Researcher: The starting design is an 87-residue minibinder against a phage tail assembly protein from Betaproteobacteria. How does it sit?

Target: MSENKTTTTATAINNTERPSTSITLEEPIVRGATTIEALQLLRPRTADLRGLMLADVLNMKVDAMAALLPRITTPTLAVHEVNAMAPTDLVQCALGVAAFLVPKSAKQEEEQPA

Starting binder: NSIFDDLDEVAEEVEEEEAGSGTSLTKLQIRMIRNFFRSLIENYMKKHGIKEFSEEERKRIKKELRKQYRKSLRRLKELVEENANND

Modelled complex:
Amino acid sequence: MSENKTTTTATAINNTERPSTSITLEEPIVRGATTIEALQLLRPRTADLRGLMLADVLNMKVDAMAALLPRITTPTLAVHEVNAMAPTDLVQCALGVAAFLVPKSAKQEEEQPA
Amino acid sequence: NSIFDDLDEVAEEVEEEEAGSGTSLTKLQIRMIRNFFRSLIENYMKKHGIKEFSEEERKRIKKELRKQYRKSLRRLKELVEENANND
Repeated sequence: MSENKTTTTATAINNTERPSTSITLEEPIVRGATTIEALQLLRPRTADLRGLMLADVLNMKVDAMAALLPRITTPTLAVHEVNAMAPTDLVQCALGVAAFLVPKSAKQEEEQPA
Repeated sequence: NSIFDDLDEVAEEVEEEEAGSGTSLTKLQIRMIRNFFRSLIENYMKKHGIKEFSEEERKRIKKELRKQYRKSLRRLKELVEENANND
């Protein structure tokens, strides 16, 4: 049986590395002549947390989100862009981060339980 | 007494309303979404030099908080379910 993965584009085709969530911005981000209308939010890795206080990320501090999101978004956001982001769009990004912290059924990218 | 007390009330009400509906969220995820809304309010007040809201403002904001918190909780459940299905 052949593998029919051409149309569904679920998770495997161009995603050779990391799970991601698509976020459509309600208020597009303007960069001079270009406009960002959507983001891919990548699942954070330990390296993405470097230099951040884990407690601040887990407490969802806005400043921690502003430091984290540039490391895990495509296109890569600047800190000042996150700080100017519409609140509803920042919520969507933060929800995406929170969603990635669900225990996976098989893989042990575990943080400590509890 | 404060807008943060209003947020806590809203969060408890909405979380109870949404219990048993869709995917269960972990205690960590619940804490994260509550803390995020608190951080948003704190950031807004800091940006605008607001130390307290009037009673009328609190009433209006509490109503909007309930709406936004509910949407966000439902969206978080959707994203969690999507992550599980797209594994």

Modeller: The structures and the changes in binding are all predicted, not measured. Binder helix 2 lays M32 and F36 on a hydrophobic surface that includes target L58, M60, V91 and A98. Helix 3 gathers S72, R75, L76 and L79 around target L95. Each round modifies the parent, the best design so far.

Researcher: Round 1 is L28Y with S72E. Binder L28 grazes target L58, and S72 rests on target L95. Does this make a weaker binder?

Modeller: Yes, a far weaker one in the prediction. Y28 reaches target A106 and E109, while E72 meets target V91 and L95 and hydrogen-bonds to Q92. Binder Q29 loses its bond to the target A98 backbone. A charge beside hydrophobic residues may be costly, but either replacement could be responsible.

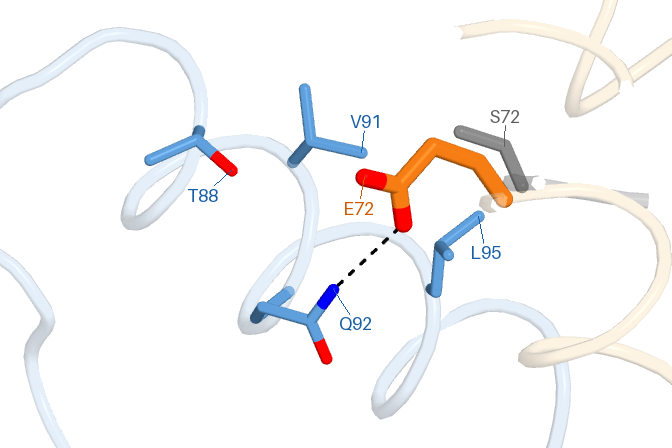
S72E near target V91, Q92 and L95, with the old side chain gray, the new one orange and target residues blue. Only one of the repeated predictions is pictured each time, with dashes for its possible hydrogen bonds; some don't hold up in repeat predictions, and the text doesn't count them.

Researcher: Binder R75 lies against target L95. Does R75N hurt binding?

Modeller: Yes, it hurts predicted binding. N75 hydrogen-bonds to target Q92 but leaves L95. Arginine's long hydrocarbon stem probably provides cover that asparagine cannot.

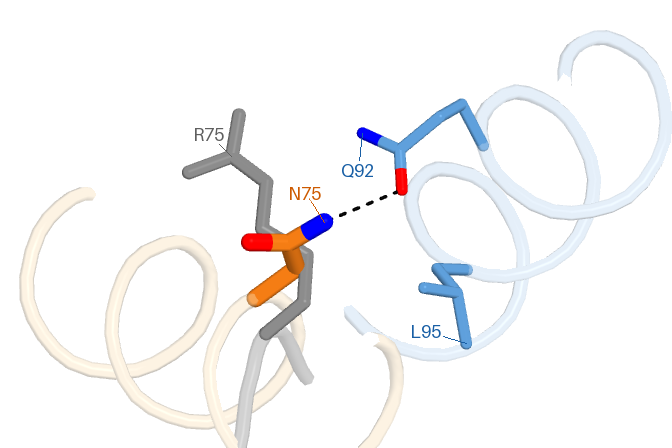
R75N with target Q92 and L95.

Researcher: Binder L40 brushes target V62, L90 and V91, while N83 bonds to the target A99 backbone and touches F100. Is binding diminished with L40I and N83V?

Modeller: Yes, predicted binding is diminished. I40 stays in light contact, and V83 keeps target F100 but cannot form the hydrogen bond. Binder Q29's backbone bond also goes. Those losses may matter, though the two replacements cannot be separated.

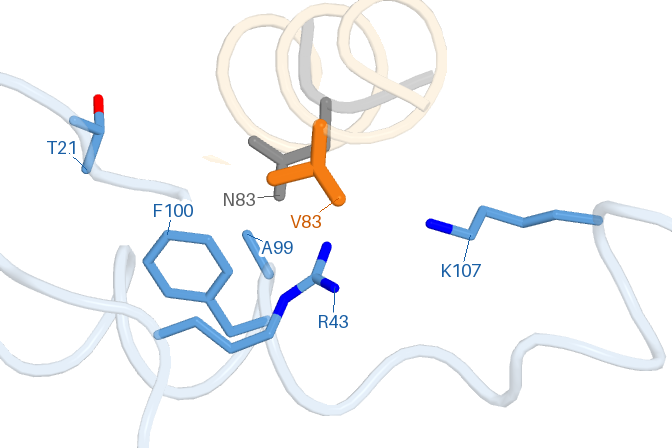
N83V with target A99 and F100.

Researcher: Binder M32 nestles among target L58, M60, A98 and L101, and R75 covers target L95. What is the expected effect of M32R with R75I?

Modeller: They are expected to diminish binding greatly. No reliable bound arrangement emerges, so the new contacts are unknown. Putting arginine's charge into a hydrophobic site is a plausible cause.

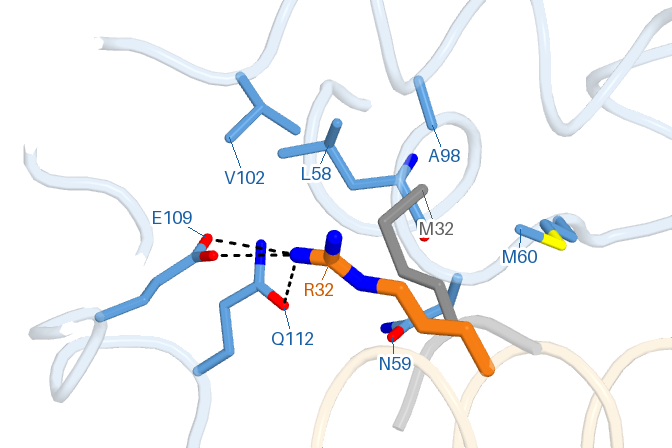
M32R with target L58, M60 and A98.

Researcher: Binder S72 and L79 both touch target L95. Describe the change in affinity from S72V with L79F.

Modeller: Predicted affinity falls sharply, and the binder cannot be placed with confidence. Both side chains grow, so they may crowd target L95.

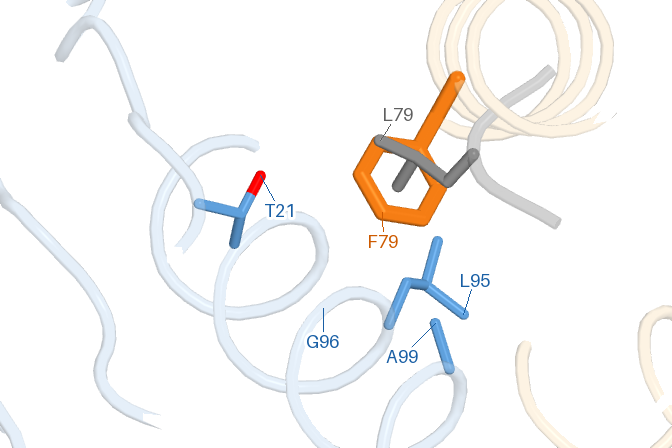
L79F with target T21, L95, G96 and A99.

Researcher: Next come L79T and D87N. Binder L79 sits on target L95, while D87, in a loop, has no lasting contact. Should I worry about binding?

Modeller: Yes, it is predicted to worsen. T79 touches target A99 instead of L95, and N87 skims target K104. Binder R75 gains contact with target Q92, but binder Q29 and N83 lose their bonds to the target backbone. The smaller, polar threonine may cover target L95 too poorly.

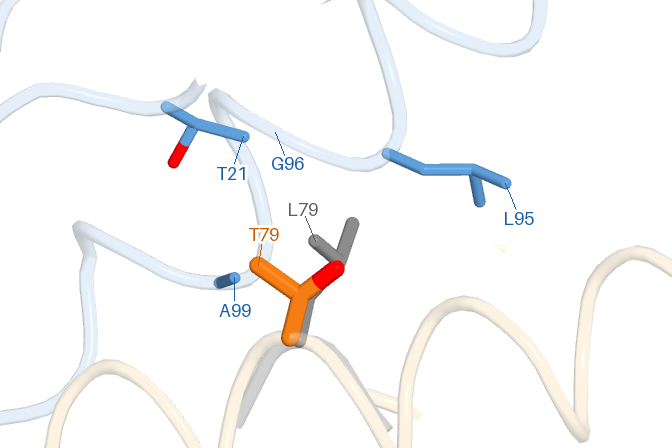
L79T with target T21, L95 and A99.

Researcher: Binder M32 fills the site around target M60, and N83 bonds to target A99. I wonder whether M32F with N83L makes a weaker binder.

Modeller: Yes, weaker as modelled. F32 keeps target L58 and A98 and adds V102, but loses M60 and L101. L83 lies against target A99 and F100 without the hydrogen bond, and binder Q29's bond disappears too. A rigid ring may fit less well than flexible methionine, though that effect is not isolated.

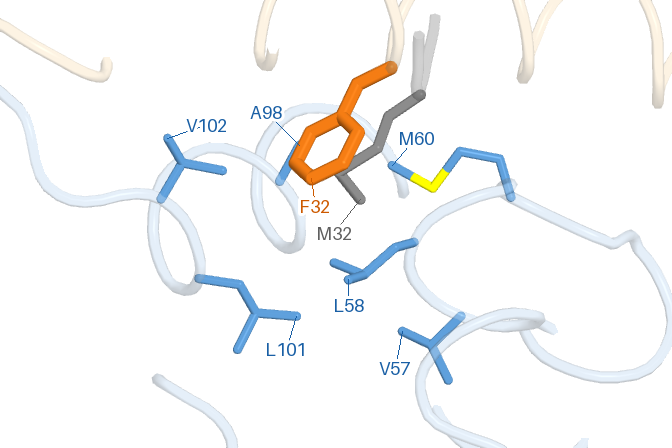
M32F with target L58, M60, A98 and V102.

Researcher: Does S72Y alone, replacing the serine against target L95, hurt binding?

Modeller: Yes, it is predicted to hurt. Y72 touches target V91 as well as L95, while binder Q29 loses its bond to target A98. The extra bulk may shift how the helices sit.

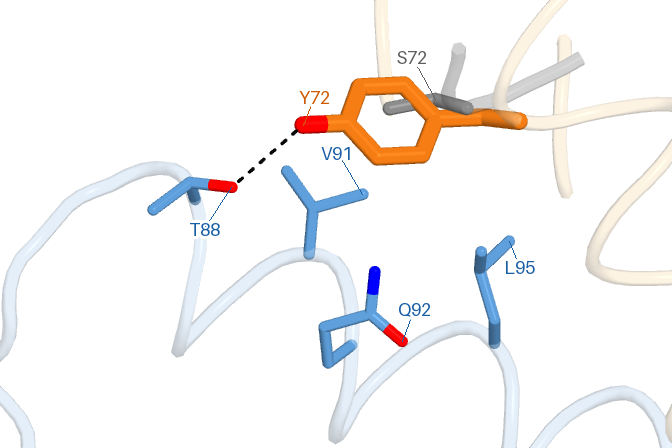
S72Y with target V91, Q92 and L95.

Researcher: Binder K27 has no stable contact, and N43 leans on target V62. Is binding diminished with K27R and N43D?

Modeller: No, predicted binding is enhanced, and this becomes the parent. R27 just reaches target E111, and D43 stays on target V62. These contacts explain little. Longer-range attraction might contribute, between R27 and the target's acidic tail or between D43 and target K61.

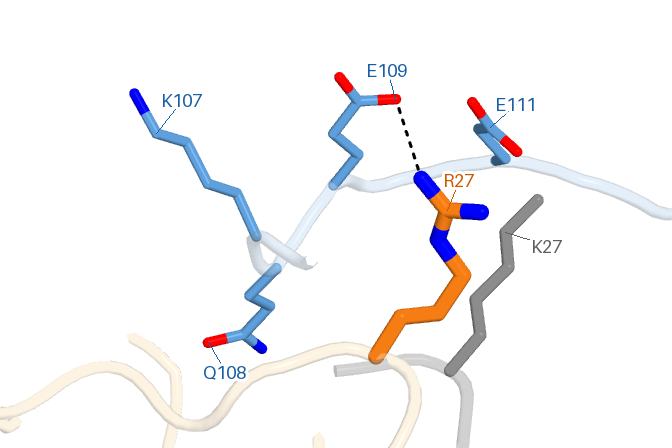
K27R with target K107, Q108, E109 and E111.

Researcher: In this parent, S39 bonds to the target M60 backbone and touches K61, while L79 meets target L95. What should I expect from S39P with L79F?

Modeller: Expect greatly diminished binding, with no trustworthy model of the complex. Proline removes the hydroxyl and probably disrupts helix 2. L79F may contribute too, since its earlier pairing also fares very badly.

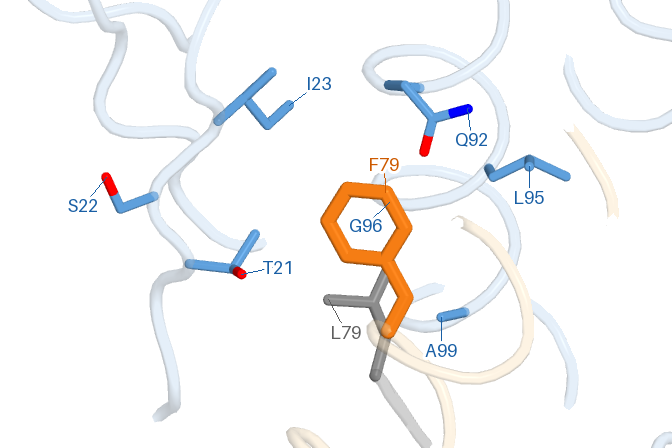
L79F with target T21, Q92, L95 and A99.

Researcher: Binder L25, in a loop, makes no regular contact, and E42 grazes target K61. How does affinity change with L25F and E42D?

Modeller: Predicted affinity falls. Neither new residue holds a contact, and binder L76 comes off target L95. The shorter acid may lose some attraction to target K61, but the cause is unclear.

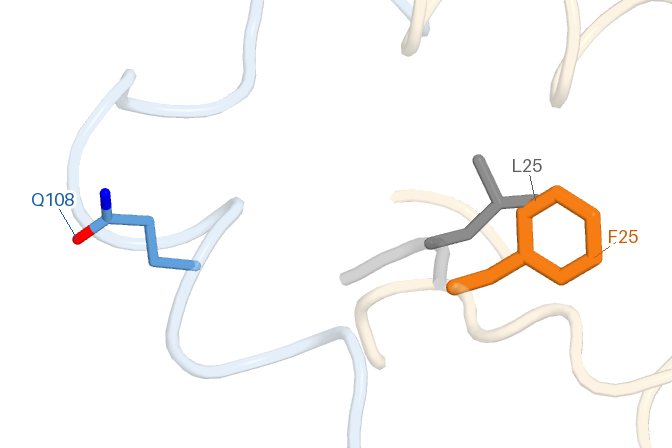
L25F with target Q108.

Researcher: Binder Q29 now rests on target V102, and L76 on target L95, A98 and A99. Should Q29R with L76W worry me?

Modeller: Yes, binding is predicted to worsen greatly, and no dependable placement is found. Tryptophan may be too large for the leucine's space, and arginine may be repelled by target K107.

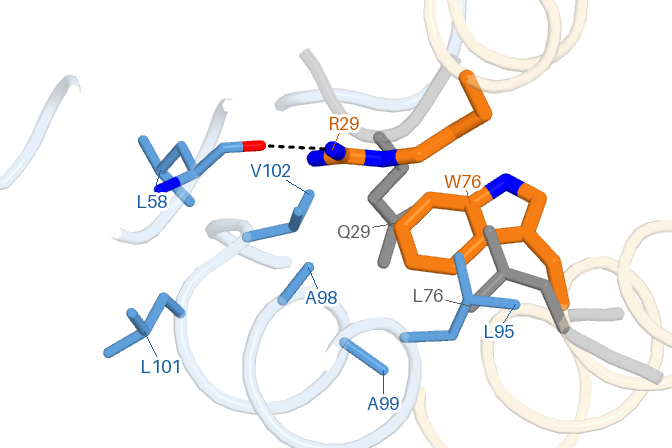
L76W and Q29R with target L95, A98, A99 and V102.

Researcher: Binder L40 only brushes target V62, L90 and V91. Would L40N make a weaker binder?

Modeller: Yes, much weaker by prediction. N40 retains only a faint touch on target L90. Such light contacts hardly explain so large a loss. The leucine may seal the hydrophobic edge of the interface or support the binder's own fold.

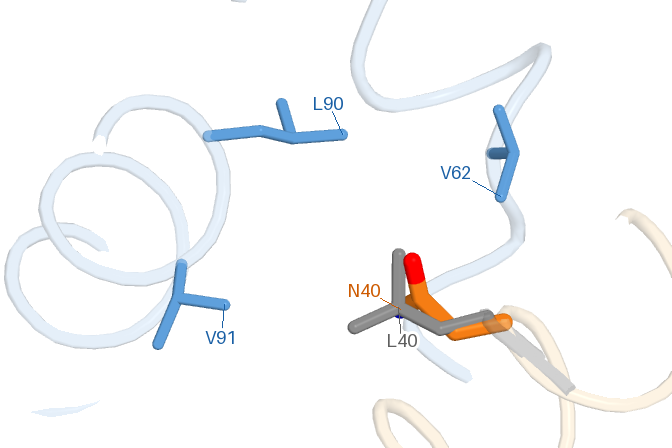
L40N with target V62, L90 and V91.

Researcher: Binder Q29 lies on target V102. Does Q29E hurt binding?

Modeller: No, it helps predicted binding and joins K27R and N43D in the parent. E29 keeps target V102 and forms a salt bridge with K107. Binder S39 moves its backbone bond from target M60 to V62, and binder L76 leaves target A98. The new charge pair is the likeliest source of the gain.

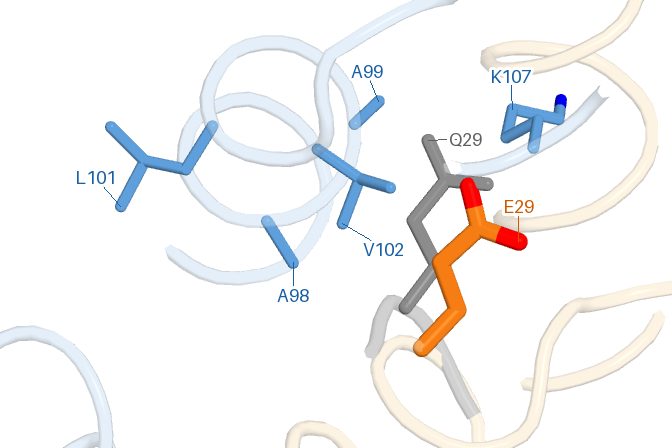
Q29E with target V102 and K107.

Researcher: Binder L40 now sits against target V62, and E42 skims target K61. Is binding diminished with L40H and E42T?

Modeller: Yes, greatly diminished in the prediction. H40 contacts target V62 and L90, while T42 has no stable partner. Binder R27 loses target E110, and binder S39 trades target K61 and V62 for a bond to the N59 backbone. Histidine may be too polar for this spot, though E42T could share the blame.

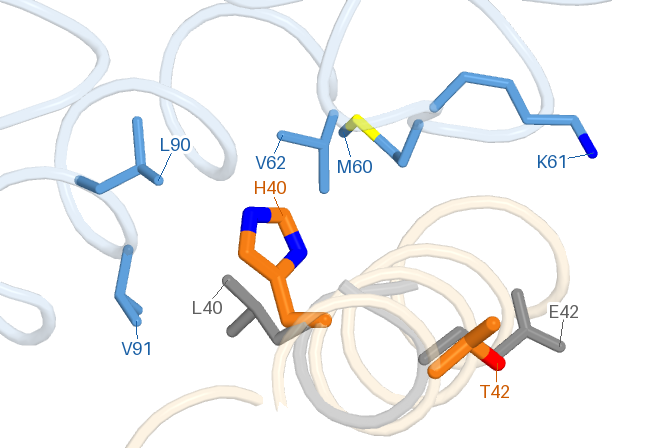
L40H and E42T with target K61, V62 and L90.

Researcher: With binder L40 on target V62 and L79 on target L95, what is the expected effect of L40W plus L79V?

Modeller: Binding is expected to drop steeply, and the bound geometry is too uncertain to read. Tryptophan may overfill one site while valine underfills the other.

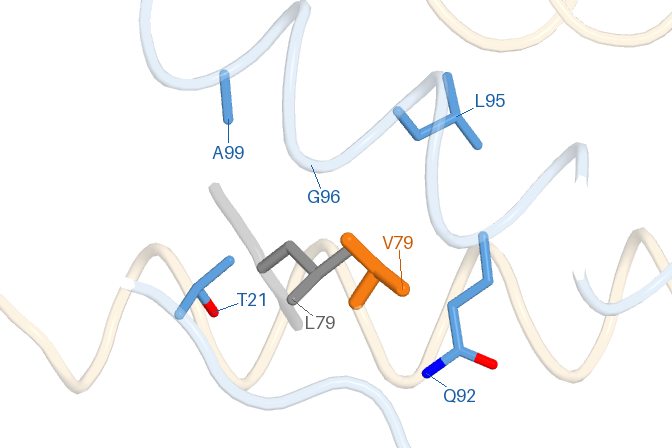
L79V with target T21, L95 and A99.

Researcher: Binder F36 contacts target M60, L90, V91 and A94, while N83 bonds to target A99 and touches F100. Describe the affinity change from F36L with N83V.

Modeller: Predicted affinity rises, and both enter the parent. L36 exchanges target L90 for L95, keeping the rest, and V83 lies on target A99 and F100. Binder S39 now bonds to the backbone of target N59 and M60, leaving K61 and V62. Binder E82 gains a bond to target T21, while binder R27 loses target E110. Leucine may let the helices settle better, but neither replacement is isolated, and N83V also belongs to the unfavorable pair with L40I.

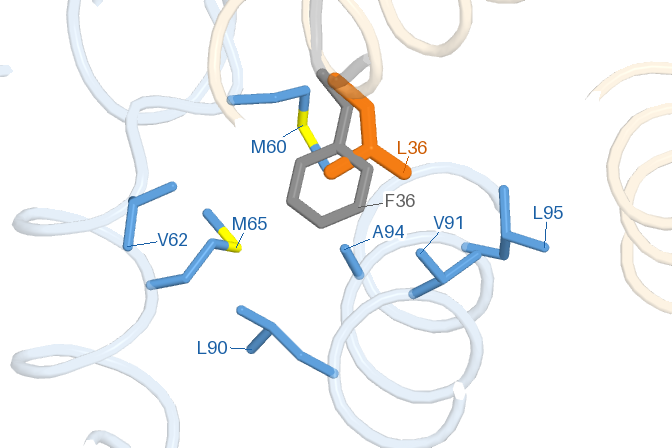
F36L with target M60, L90, V91, A94 and L95.

Researcher: Binder N35 touches target N59 and hydrogen-bonds to it. Should I worry about N35H?

Modeller: No, it seems to leave predicted binding about the same, and the parent keeps N35. H35 stays against target N59 without the bond, which suggests that the bond adds little or the ring compensates.

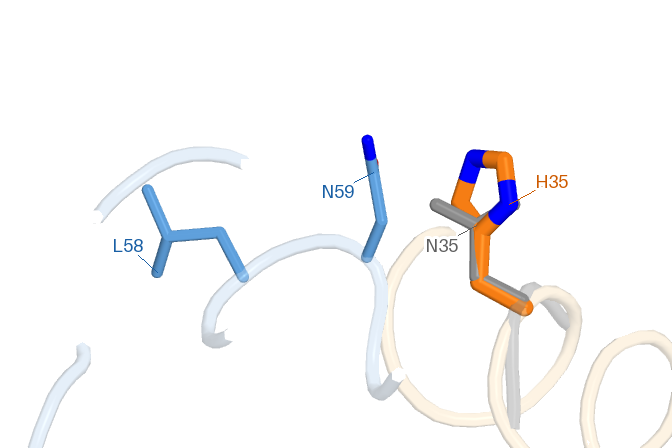
N35H with target L58 and N59.

Researcher: Binder S39 bonds to the backbone of target N59 and M60, and L79 touches target T21 and L95. Do S39R and L79M make a weaker binder?

Modeller: Yes, it is computed to be weaker. R39 keeps the bond to target N59 and lies along M60 and K61, losing the M60 bond. M79 contacts target L95 and G96 but leaves T21. Binder N35 gains target M60, while binder D43 loses target V62. Either longer side chain could disturb a close fit.

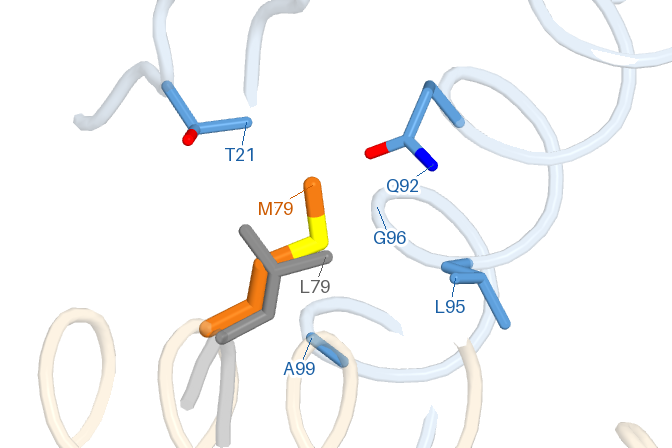
L79M with target T21, L95 and G96.

Researcher: Which design is best overall?

Modeller: The one carrying K27R, Q29E, F36L, N43D and N83V. Its predicted binding is far better than the starting design's, and its interface is modelled with confidence.

Final binder: NSIFDDLDEVAEEVEEEEAGSGTSLTRLEIRMIRNLFRSLIEDYMKKHGIKEFSEEERKRIKKELRKQYRKSLRRLKELVEEVANND

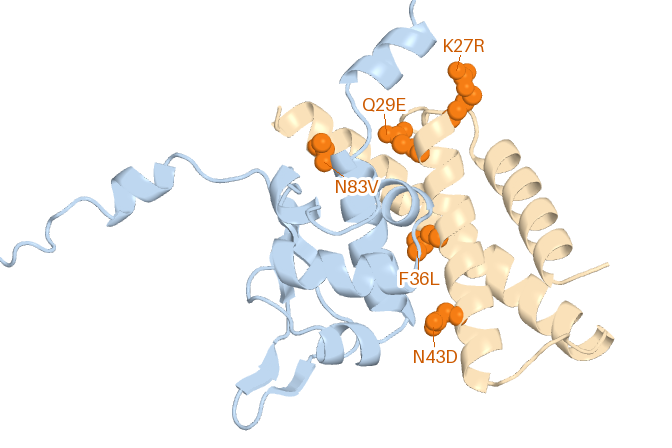
The final complex, with the target pale blue, the binder pale orange and side chains that differ from the start as orange spheres.

Researcher: What does this target want from a binder?

Modeller: The predictions favor moderately sized hydrophobic side chains at the center. Binder M32 and L36 cover the surface around target M60, binder I33, L76, L79 and the stem of R75 surround target L95, and binder V80 and V83 meet target A99. Leucine is also favored at binder position 40, despite its modest contacts.

Around that center, they favor an acid at binder position 29 facing target K107, a small residue at 72, and serine at 39 to bond with the target backbone. Binder R27 and D43 are supported only as a pair, as are L36 and V83, while position 35 accepts asparagine or histidine.

The predictions most clearly disfavor asparagine at binder position 40 or 75 and tyrosine at 72. Paired replacements also caution against a charge at 32, proline within helix 2, and large aromatic rings at 40, 76 or 79.